# Mutations at the interface of an antibody Fv and an ArsC family regulator

The target was a bacterial ArsC family transcriptional regulator.

Target sequence (residues cited without a prefix): MDDNEFSYELRLIHKDNPKANEVREWMKKSGLDLKRFFNTNGKVFKELNLKVRWASLSEEELLSLLESDGMLHKRPVLVGDDFVLTGFKLAEWESKLKG

Starting Fv (heavy chain H: and light chain L:, each numbered sequentially): VH: QVQLVQSGAEVKKPGSSVKVSCKASGGDFGDLIISWVRQAPGQGLEWMGWILPVDRATNYAQKFQGRVIITADESSNTAYMELNSLKSEDTAVYYCAKLGSTPGRYRGSLRLHGLDIWGQGTMVTVSS VL: DIVLTQTPLSLPVSLGDQASISCRSSQSFVLSNGRAQRHWYLQKPGQSPKLLIYKVSNRASGVPDRFSGSGSGTDFTLKISRVEAEDLGVYFCSQQDPLLRVTFGAGTKLELK

Predicted structure:
Amino acid sequence: MDDNEFSYELRLIHKDNPKANEVREWMKKSGLDLKRFFNTNGKVFKELNLKVRWASLSEEELLSLLESDGMLHKRPVLVGDDFVLTGFKLAEWESKLKG
Amino acid sequence: QVQLVQSGAEVKKPGSSVKVSCKASGGDFGDLIISWVRQAPGQGLEWMGWILPVDRATNYAQKFQGRVIITADESSNTAYMELNSLKSEDTAVYYCAKLGSTPGRYRGSLRLHGLDIWGQGTMVTVSS
Amino acid sequence: DIVLTQTPLSLPVSLGDQASISCRSSQSFVLSNGRAQRHWYLQKPGQSPKLLIYKVSNRASGVPDRFSGSGSGTDFTLKISRVEAEDLGVYFCSQQDPLLRVTFGAGTKLELK
């Protein structure tokens, strides 16, 4: 029996770290900036001093970092047909629902 | 096949707290989204919140925000629901249940469905 | 706030009858209805709820084909083609949004006349 069209997929970062192109598609689908996909409060983010280095790194460099280490990735990630939610922030989701 | 086994019935006084456990077997516990749902005697089902253990992510129903704490211990494959400041209207059977899933279209992803496996329920009675 | 209105709340039947239960979500959630999942659960006396139908029309594992679901927009329906004794109990519709928040209807008690 085929699923209906209302499918949400939980992206399990710890099992398969997303490729750069996958994150680019998420940015396009969601309208979120690349920084929103980083765990900016995480240990690896701080160890790499990314808060200070952010403005000096290109999008390609940042995507390469994110692809190389899943501990940098904001979690959880839910992917729908026309949206991406990261961190499950209620206020942001409710704003998108009203639009 | 995932199975969910809950802790035994509890009798509590108003103003106290209760912590109900839900032990999972089968499957990968860290990846299970565990919801808590309660049912007062003769009443319907009321969703309280969920947890995704691997990410320690939670979401609580607005009615319970500030009173409910849902946690998980991956080393024991056990989720917990703690409800504070108990009142007589909190007398209910408390269920844990997991979201059903099938392999997703994305590598390393799960398509989510409804609550497909339920624990046996835990009766919590709040009386003075 | 999302409200699910089930109709009827009590459904007396004879064994072998066709049964139909309706669920309607509130208009305040219309935009996200295309993104929300809708499910049906059965709770038999003294038992935990059991998933019957997920995502409007998909039968859960082990659910007989006499159960079917349909719907569009804000409305969805559960049908039982021929009621058997094991089908008696309380049926709950539910809606699950992308934040995985769940709303239940009030329930429909399917009972013998």

No measurements enter this account; every structure and effect is a prediction.

## The light-chain loops and CDR-H2

The first variant combined L:S32A in CDR-L1 with L:L99I in CDR-L3. L:Ser32 had grazed the target's Leu97, while L:Leu99 lay against Phe88 and Trp93. In the model, the pair left the binder about as sticky as before, and the starting design remained the baseline. Alanine still grazed Leu97, and isoleucine kept both aromatic partners while adding Leu90, suggesting that this hydrophobic patch accepted either isomer.

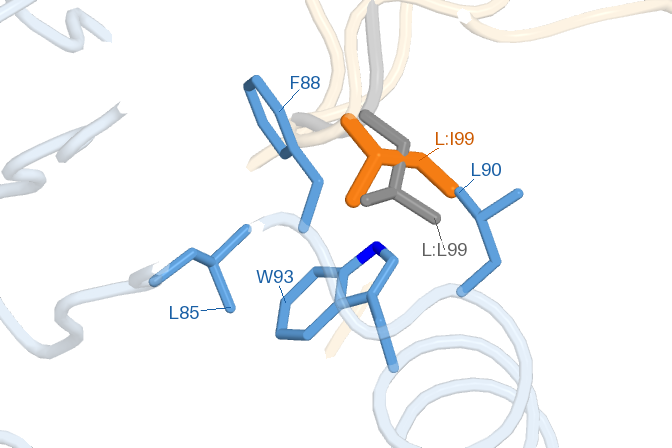
L:L99I beside target Leu85, Phe88, Leu90 and Trp93, with the old side chain gray, the new one orange and target residues blue. Only one of the repeated predictions is pictured each time, with dashes for its possible hydrogen bonds; the text goes by what most predictions agree on, which may be fewer bonds.

H:I33V in CDR-H1 was paired with H:D55W in CDR-H2. H:Ile33 had only brushed Leu10, and H:Asp55 rested on Arg75 and Pro76. The resulting complex was predicted to bind far less tightly than the baseline. Valine still brushed Leu10, and tryptophan reached Leu12 as well as the old partners. Its bulk may have disturbed the neighbouring CDR-H3, where H:Gly108 lost a backbone hydrogen bond to Arg11.

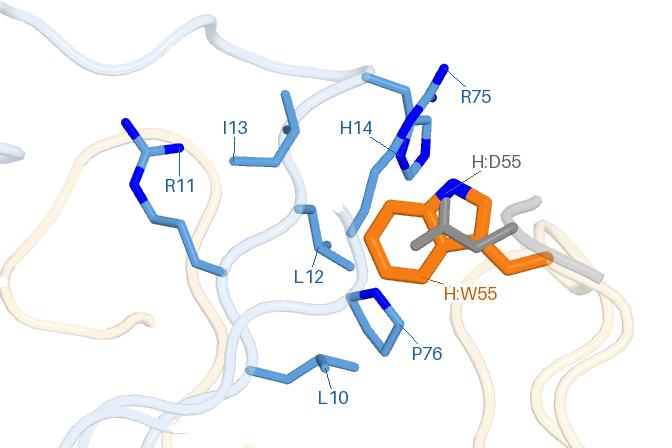
H:D55W with target residues Leu10 to His14, Arg75 and Pro76.

H:D55W was then combined with H:L112V in CDR-H3, where leucine had packed against Leu10 and shared a main-chain hydrogen bond with Tyr8. The computed outcome was a large loss of binding, with no reliable pose to inspect. Suspicion fell on the tryptophan common to both variants, although it was never tested alone.

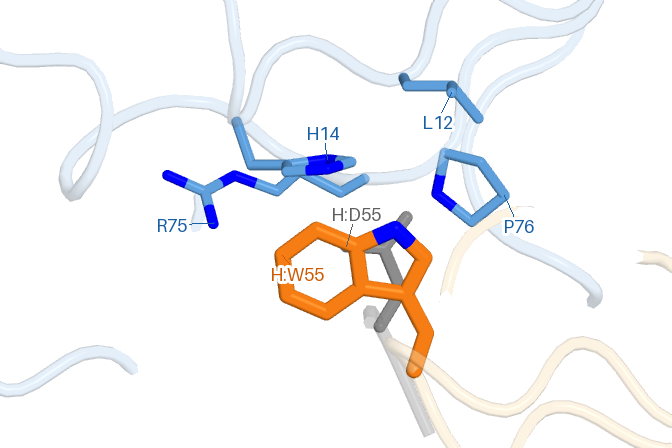
H:D55W with target Leu12, His14, Arg75 and Pro76.

L:F29L altered a CDR-L1 residue that had no lasting contact with the target. The predicted binding outlook was positive, and this variant became the baseline. Leucine made no steady contact either. Elsewhere, the backbone of L:Gln96 gained a hydrogen bond to Tyr8, while L:Ala36 and H:Gly108 lost theirs to Tyr8 and Arg11, respectively. The contacts did not explain the gain, which may have arisen from loop shape.

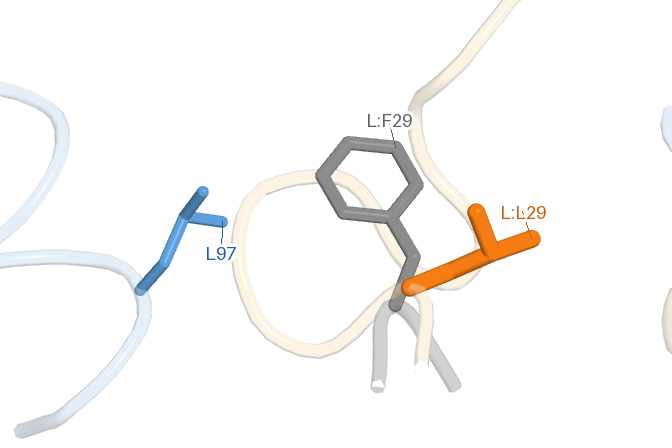
L:F29L with target Leu97.

## CDR-L3 and the surface around Tyr8

L:N58K changed a CDR-L2 residue with no steady target contact, and the accompanying L:Q96W replaced the CDR-L3 glutamine whose backbone bonded to Tyr8. Together they rendered the modelled binder less sticky. Lysine barely reached Asp3, tryptophan found no stable partner, and H:Leu112 and L:Gln37 also lost contacts with Tyr8. The large ring may have unsettled the loops meeting there.

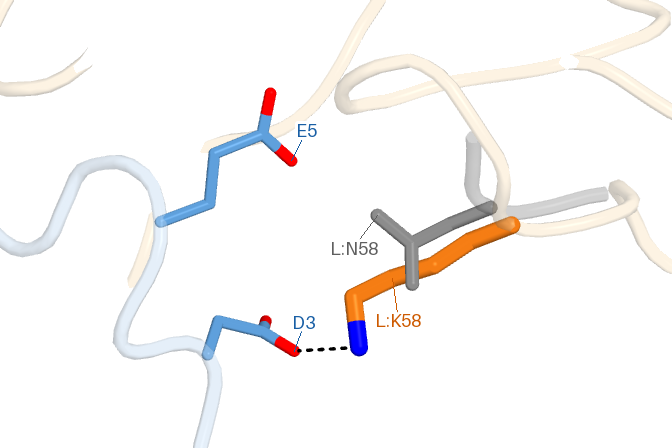
L:N58K with target Asp3 and Glu5.

Another variant carried H:D28H, H:D55H, H:L110F and L:P98N. H:Asp28 had formed a salt bridge with Lys15, and H:Asp55 touched Arg75. H:Leu110 paired its backbone with Leu10 and packed on Leu12, while L:Pro98 sat against Tyr8, Phe83 and Trp93. This complex was expected to bind far less tightly than the baseline and yielded no dependable pose. Removing a complementary charge while altering hydrophobic contacts plausibly harmed it, but no single mutation could be blamed.

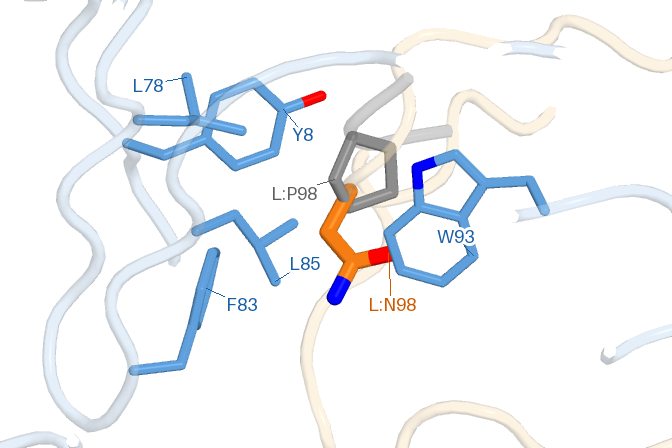
L:P98N with target Tyr8, Leu78, Phe83, Leu85 and Trp93.

L:Q96A, on its own, shortened the glutamine whose backbone bonded to Tyr8. The predicted outcome was a loss of binding. Alanine merely grazed Tyr8, and the main-chain bond from H:Leu112 to that residue disappeared again. Since both a larger and a smaller replacement accompanied this pattern, the glutamine side chain probably helped position the surrounding backbones.

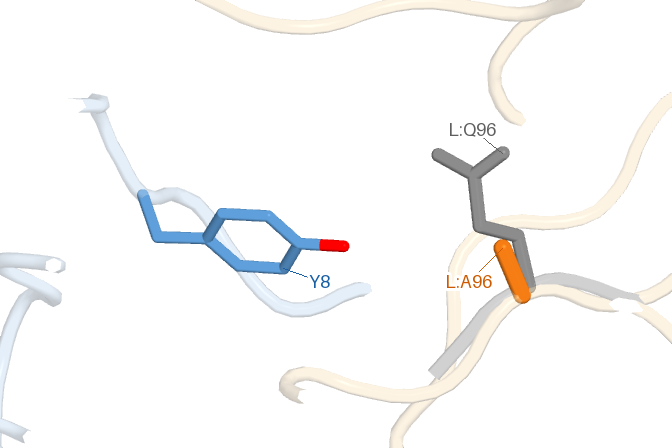
L:Q96A with target Tyr8.

L:L100P replaced a CDR-L3 leucine that packed against Tyr8 and Phe88. The modelled outlook for binding was negative, so the baseline stood. Proline held neither contact, the pose shifted, and H:Leu112 again lost its bond to Tyr8. Its short, rigid ring probably could not supply leucine's hydrophobic reach.

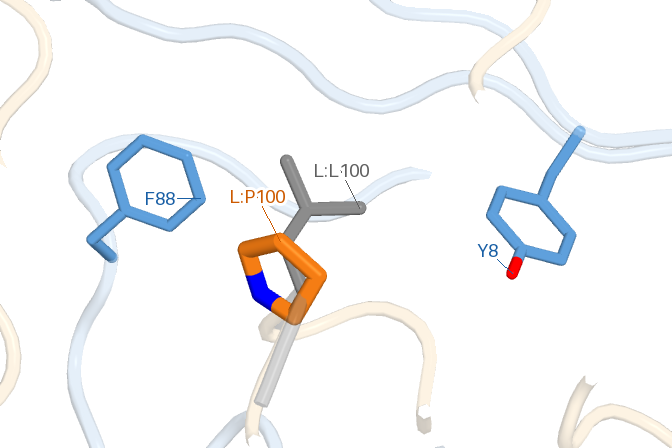
L:L100P with target Tyr8 and Phe88.

## CDR-L1 and the contact with Arg75

H:D55V was introduced with L:L31R. The aspartate had touched Arg75, and the CDR-L1 leucine had lain on Leu97 and Lys98. The pair made the binder stickier in the prediction, and both mutations entered the baseline. Valine kept the Arg75 contact, whereas arginine had no steady partner. In a shifted pose, H:Asp28 bonded to His14, H:Leu52 moved from Leu10 to Leu12, and the backbone of H:Tyr106 bonded to Glu9, while H:Asp31 released His14 and Lys15. The benefit may have come from this repositioning and could not be assigned to either mutation.

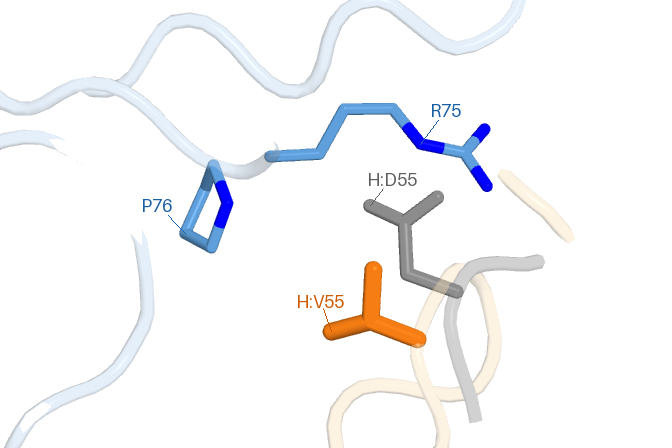
H:D55V with target Arg75 and Pro76.

L:N33D placed a charge in CDR-L1, where the asparagine's backbone had bonded to Ser7. The complex was computed to bind about as tightly as the baseline, which was retained. Aspartate made no lasting contact, and H:Leu112 gained packing on Tyr8. The Ser7 bond was apparently dispensable or compensated.

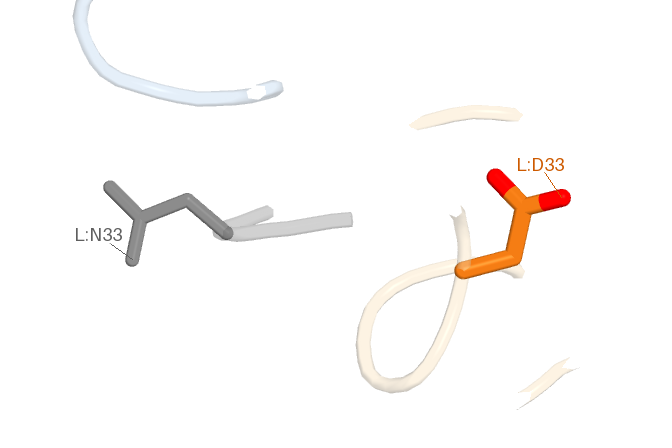
L:N33D, with the old binder laid onto the new pose and no target residue close enough to be drawn.

## CDR-H3 and its neighbours along Glu9 to Asp16

H:G108S and H:S109T altered adjacent CDR-H3 residues. The glycine had lightly touched Leu10, Arg11 and Asp16, and the serine was hydrogen-bonded to Glu9. The predicted outcome was a large loss of binding. Yet H:Ser108 bonded to Asp16 and the Leu12 backbone, and H:Thr109 kept the Glu9 bond while packing along Glu9 to Arg11. These local contacts did not explain the loss. The cost may have lain elsewhere, as H:Leu52 left Leu12, L:Gln37 left Phe6 and L:Lys55 left Asn4.

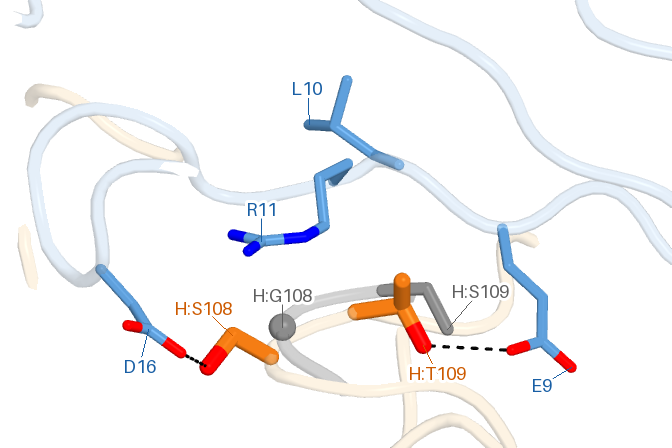
H:G108S and H:S109T with target Glu9, Leu10, Arg11 and Asp16.

H:L52G and L:L100Q each replaced a leucine, the former packed on Leu12 and Pro76 and the latter now on Phe6. The computed binding outlook was strongly negative. Glycine made no steady contact, glutamine only skimmed Tyr8, and the pose moved. Losing hydrophobic packing on both chains was the likely cause.

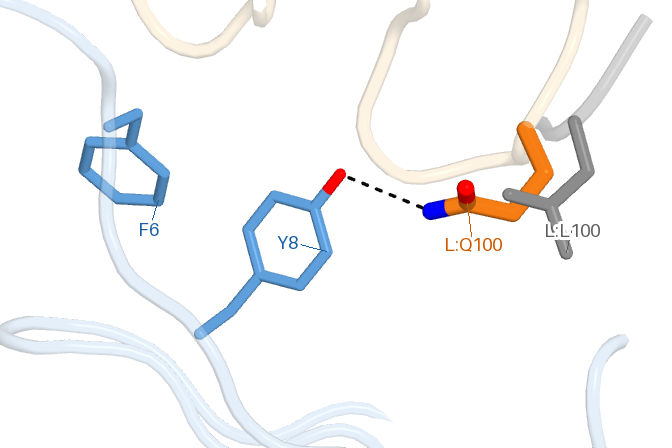
L:L100Q with target Phe6 and Tyr8.

H:V54D, H:G108D, L:Q37W and L:P98Q were made together. H:Val54 had packed on His14, and H:Gly108 had brushed Leu10, Arg11 and Asp16. L:Gln37 and L:Pro98 both touched Phe6, with the proline also contacting Leu97 and bonding through its backbone to Tyr8. The set left the modelled binder far less sticky. H:Asp54 formed a salt bridge with Arg75, H:Asp108 bonded to the backbone from Leu12 to Lys15, L:Trp37 added Asn4, and L:Gln98 bonded to Ser7. However, H:Asp28 lost His14 and H:Tyr106 lost Glu9. The new polar contacts may not have repaid the cost of shedding water and rearranging the interface.

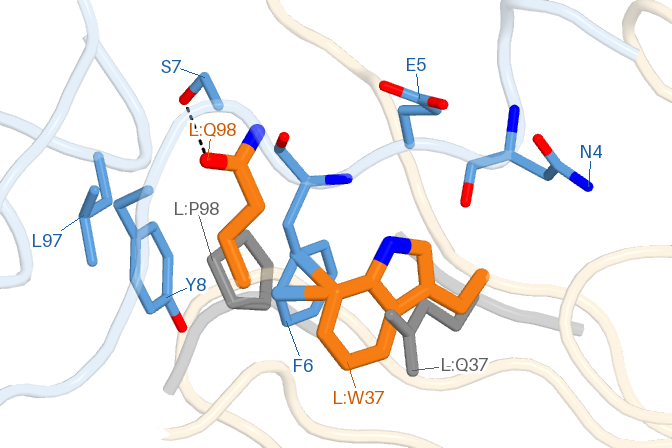
L:P98Q and L:Q37W with target residues Asn4 to Tyr8 and Leu97.

H:G104A added a methyl group to a CDR-H3 glycine that barely met Glu9. The complex was predicted to bind far less tightly than the baseline. Alanine packed on Glu9, but the pose shifted and the backbone of H:Arg105 lost its bond to that residue. The loop probably needed the space or backbone freedom that glycine allowed.

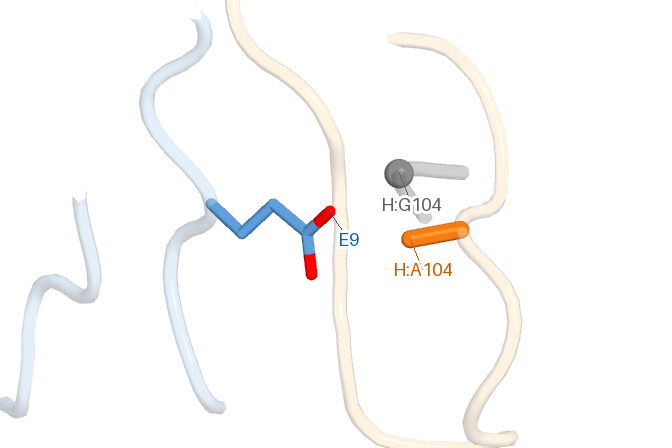
H:G104A with target Glu9.

H:G108Y alone put an aromatic ring in place of the glycine near Leu10, Arg11 and Asp16. The expected outcome was a large loss of binding. Tyrosine packed against Lys15 and Asp16 and paired its backbone with Leu12, but the binder moved, breaking the bonds from H:Asp28 to His14 and from H:Tyr106 to Glu9. The ring was probably too large for the baseline arrangement.

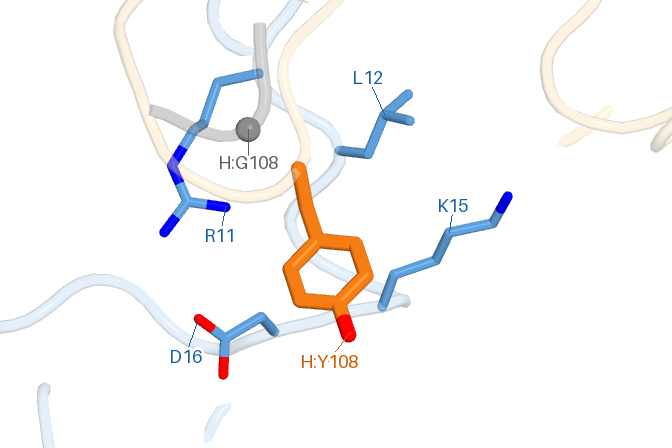
H:G108Y with target Arg11, Leu12, Lys15 and Asp16.

H:W50Y changed the CDR-H2 tryptophan resting on Phe88, and H:R111K changed a CDR-H3 arginine that formed a salt bridge with Glu9. The predicted outlook was strongly negative, and the baseline was again kept. In the altered pose, tyrosine scarcely reached Phe88, lysine touched Glu9 without a salt bridge, and H:Arg105 lost its bridge to Asp81. Even these conservative substitutions apparently lacked the needed ring area or charge geometry.

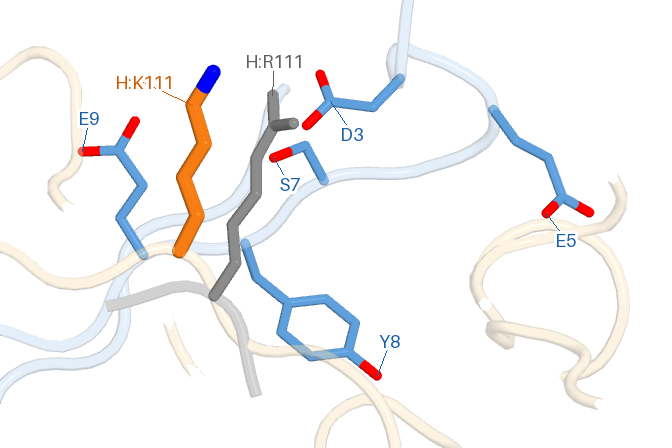
H:R111K with target Asp3, Glu5, Ser7, Tyr8 and Glu9.

H:G108S and H:S109T were tried again, now with L:L29F and L:L99V. The glycine had grazed Leu10, Arg11 and Asp16, and the serine bonded to Glu9. L:Leu29 had no steady contact, while L:Leu99 lay on Trp93, Glu94, Leu97 and Lys98. This combination rendered the binder stickier in the model and became the baseline. H:Ser108 bonded to Asp16, H:Thr109 bonded to Glu9 and packed along the strand, and the restored L:Phe29 made no steady contact. L:Val99 exchanged Leu97 for Leu90, which H:Asn59 also reached. Because the heavy-chain pair had fared poorly alone, the light-chain mutations jointly made the difference, perhaps by letting both chains settle at once.

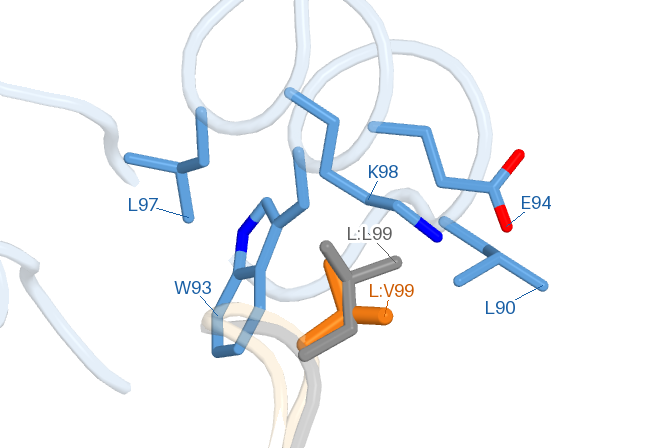
L:L99V with target Leu90, Trp93, Glu94, Leu97 and Lys98.

## What the target wants from a binder

The best design carried H:D55V, H:G108S, H:S109T, L:L31R and L:L99V, with L:Phe29 back in place. It had a confidently modelled interface and was predicted to bind far better than the start.

Final sequence: VH: QVQLVQSGAEVKKPGSSVKVSCKASGGDFGDLIISWVRQAPGQGLEWMGWILPVVRATNYAQKFQGRVIITADESSNTAYMELNSLKSEDTAVYYCAKLGSTPGRYRSTLRLHGLDIWGQGTMVTVSS VL: DIVLTQTPLSLPVSLGDQASISCRSSQSFVRSNGRAQRHWYLQKPGQSPKLLIYKVSNRASGVPDRFSGSGSGTDFTLKISRVEAEDLGVYFCSQQDPVLRVTFGAGTKLELK

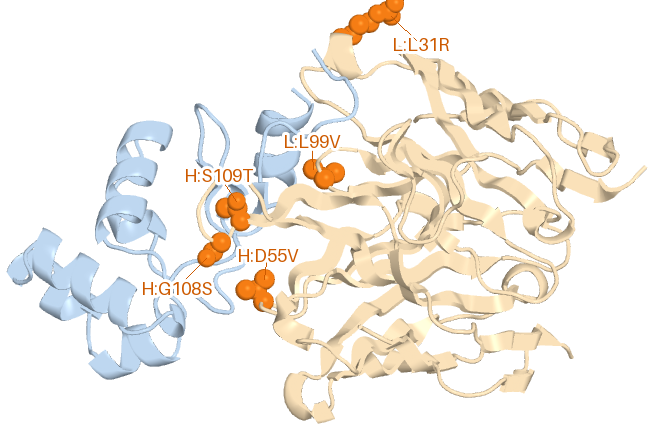
The whole final complex, with the target pale blue, the binder pale orange and side chains that differ from the start as orange spheres.

The predictions favored a CDR-H3 lying along the target strand from Glu9 to Arg11. H:Leu110 and H:Leu112 supplied hydrophobic packing, H:Arg105 and H:Arg111 met the acidic Glu9, and H:Arg105 also reached Asp81. Glycine was preferred to alanine at H:104. Small hydroxyl side chains suited H:108 and H:109, but only alongside the light-chain changes.

Around this core, the models favored tryptophan at H:50 against Phe88, leucine at H:52 against Leu12 and Pro76, compact valine at H:55 beside Arg75, and aspartate at H:28 facing His14 and Lys15. On the light chain, they favored glutamine at L:96 and nonpolar residues from L:98 to L:100, covering Phe6 and the helix from Leu90 to Lys98, with L:Asp97 and L:Arg101 pairing with Lys98 and Glu94. Many of these preferences rested on combined mutations or retained contacts.

The predictions argued against rings at H:55, tyrosine or aspartate at H:108, proline at L:100, and replacing the packed leucines with smaller or polar residues. Additional local contacts were a poor guide whenever they came at the expense of the fit across both chains.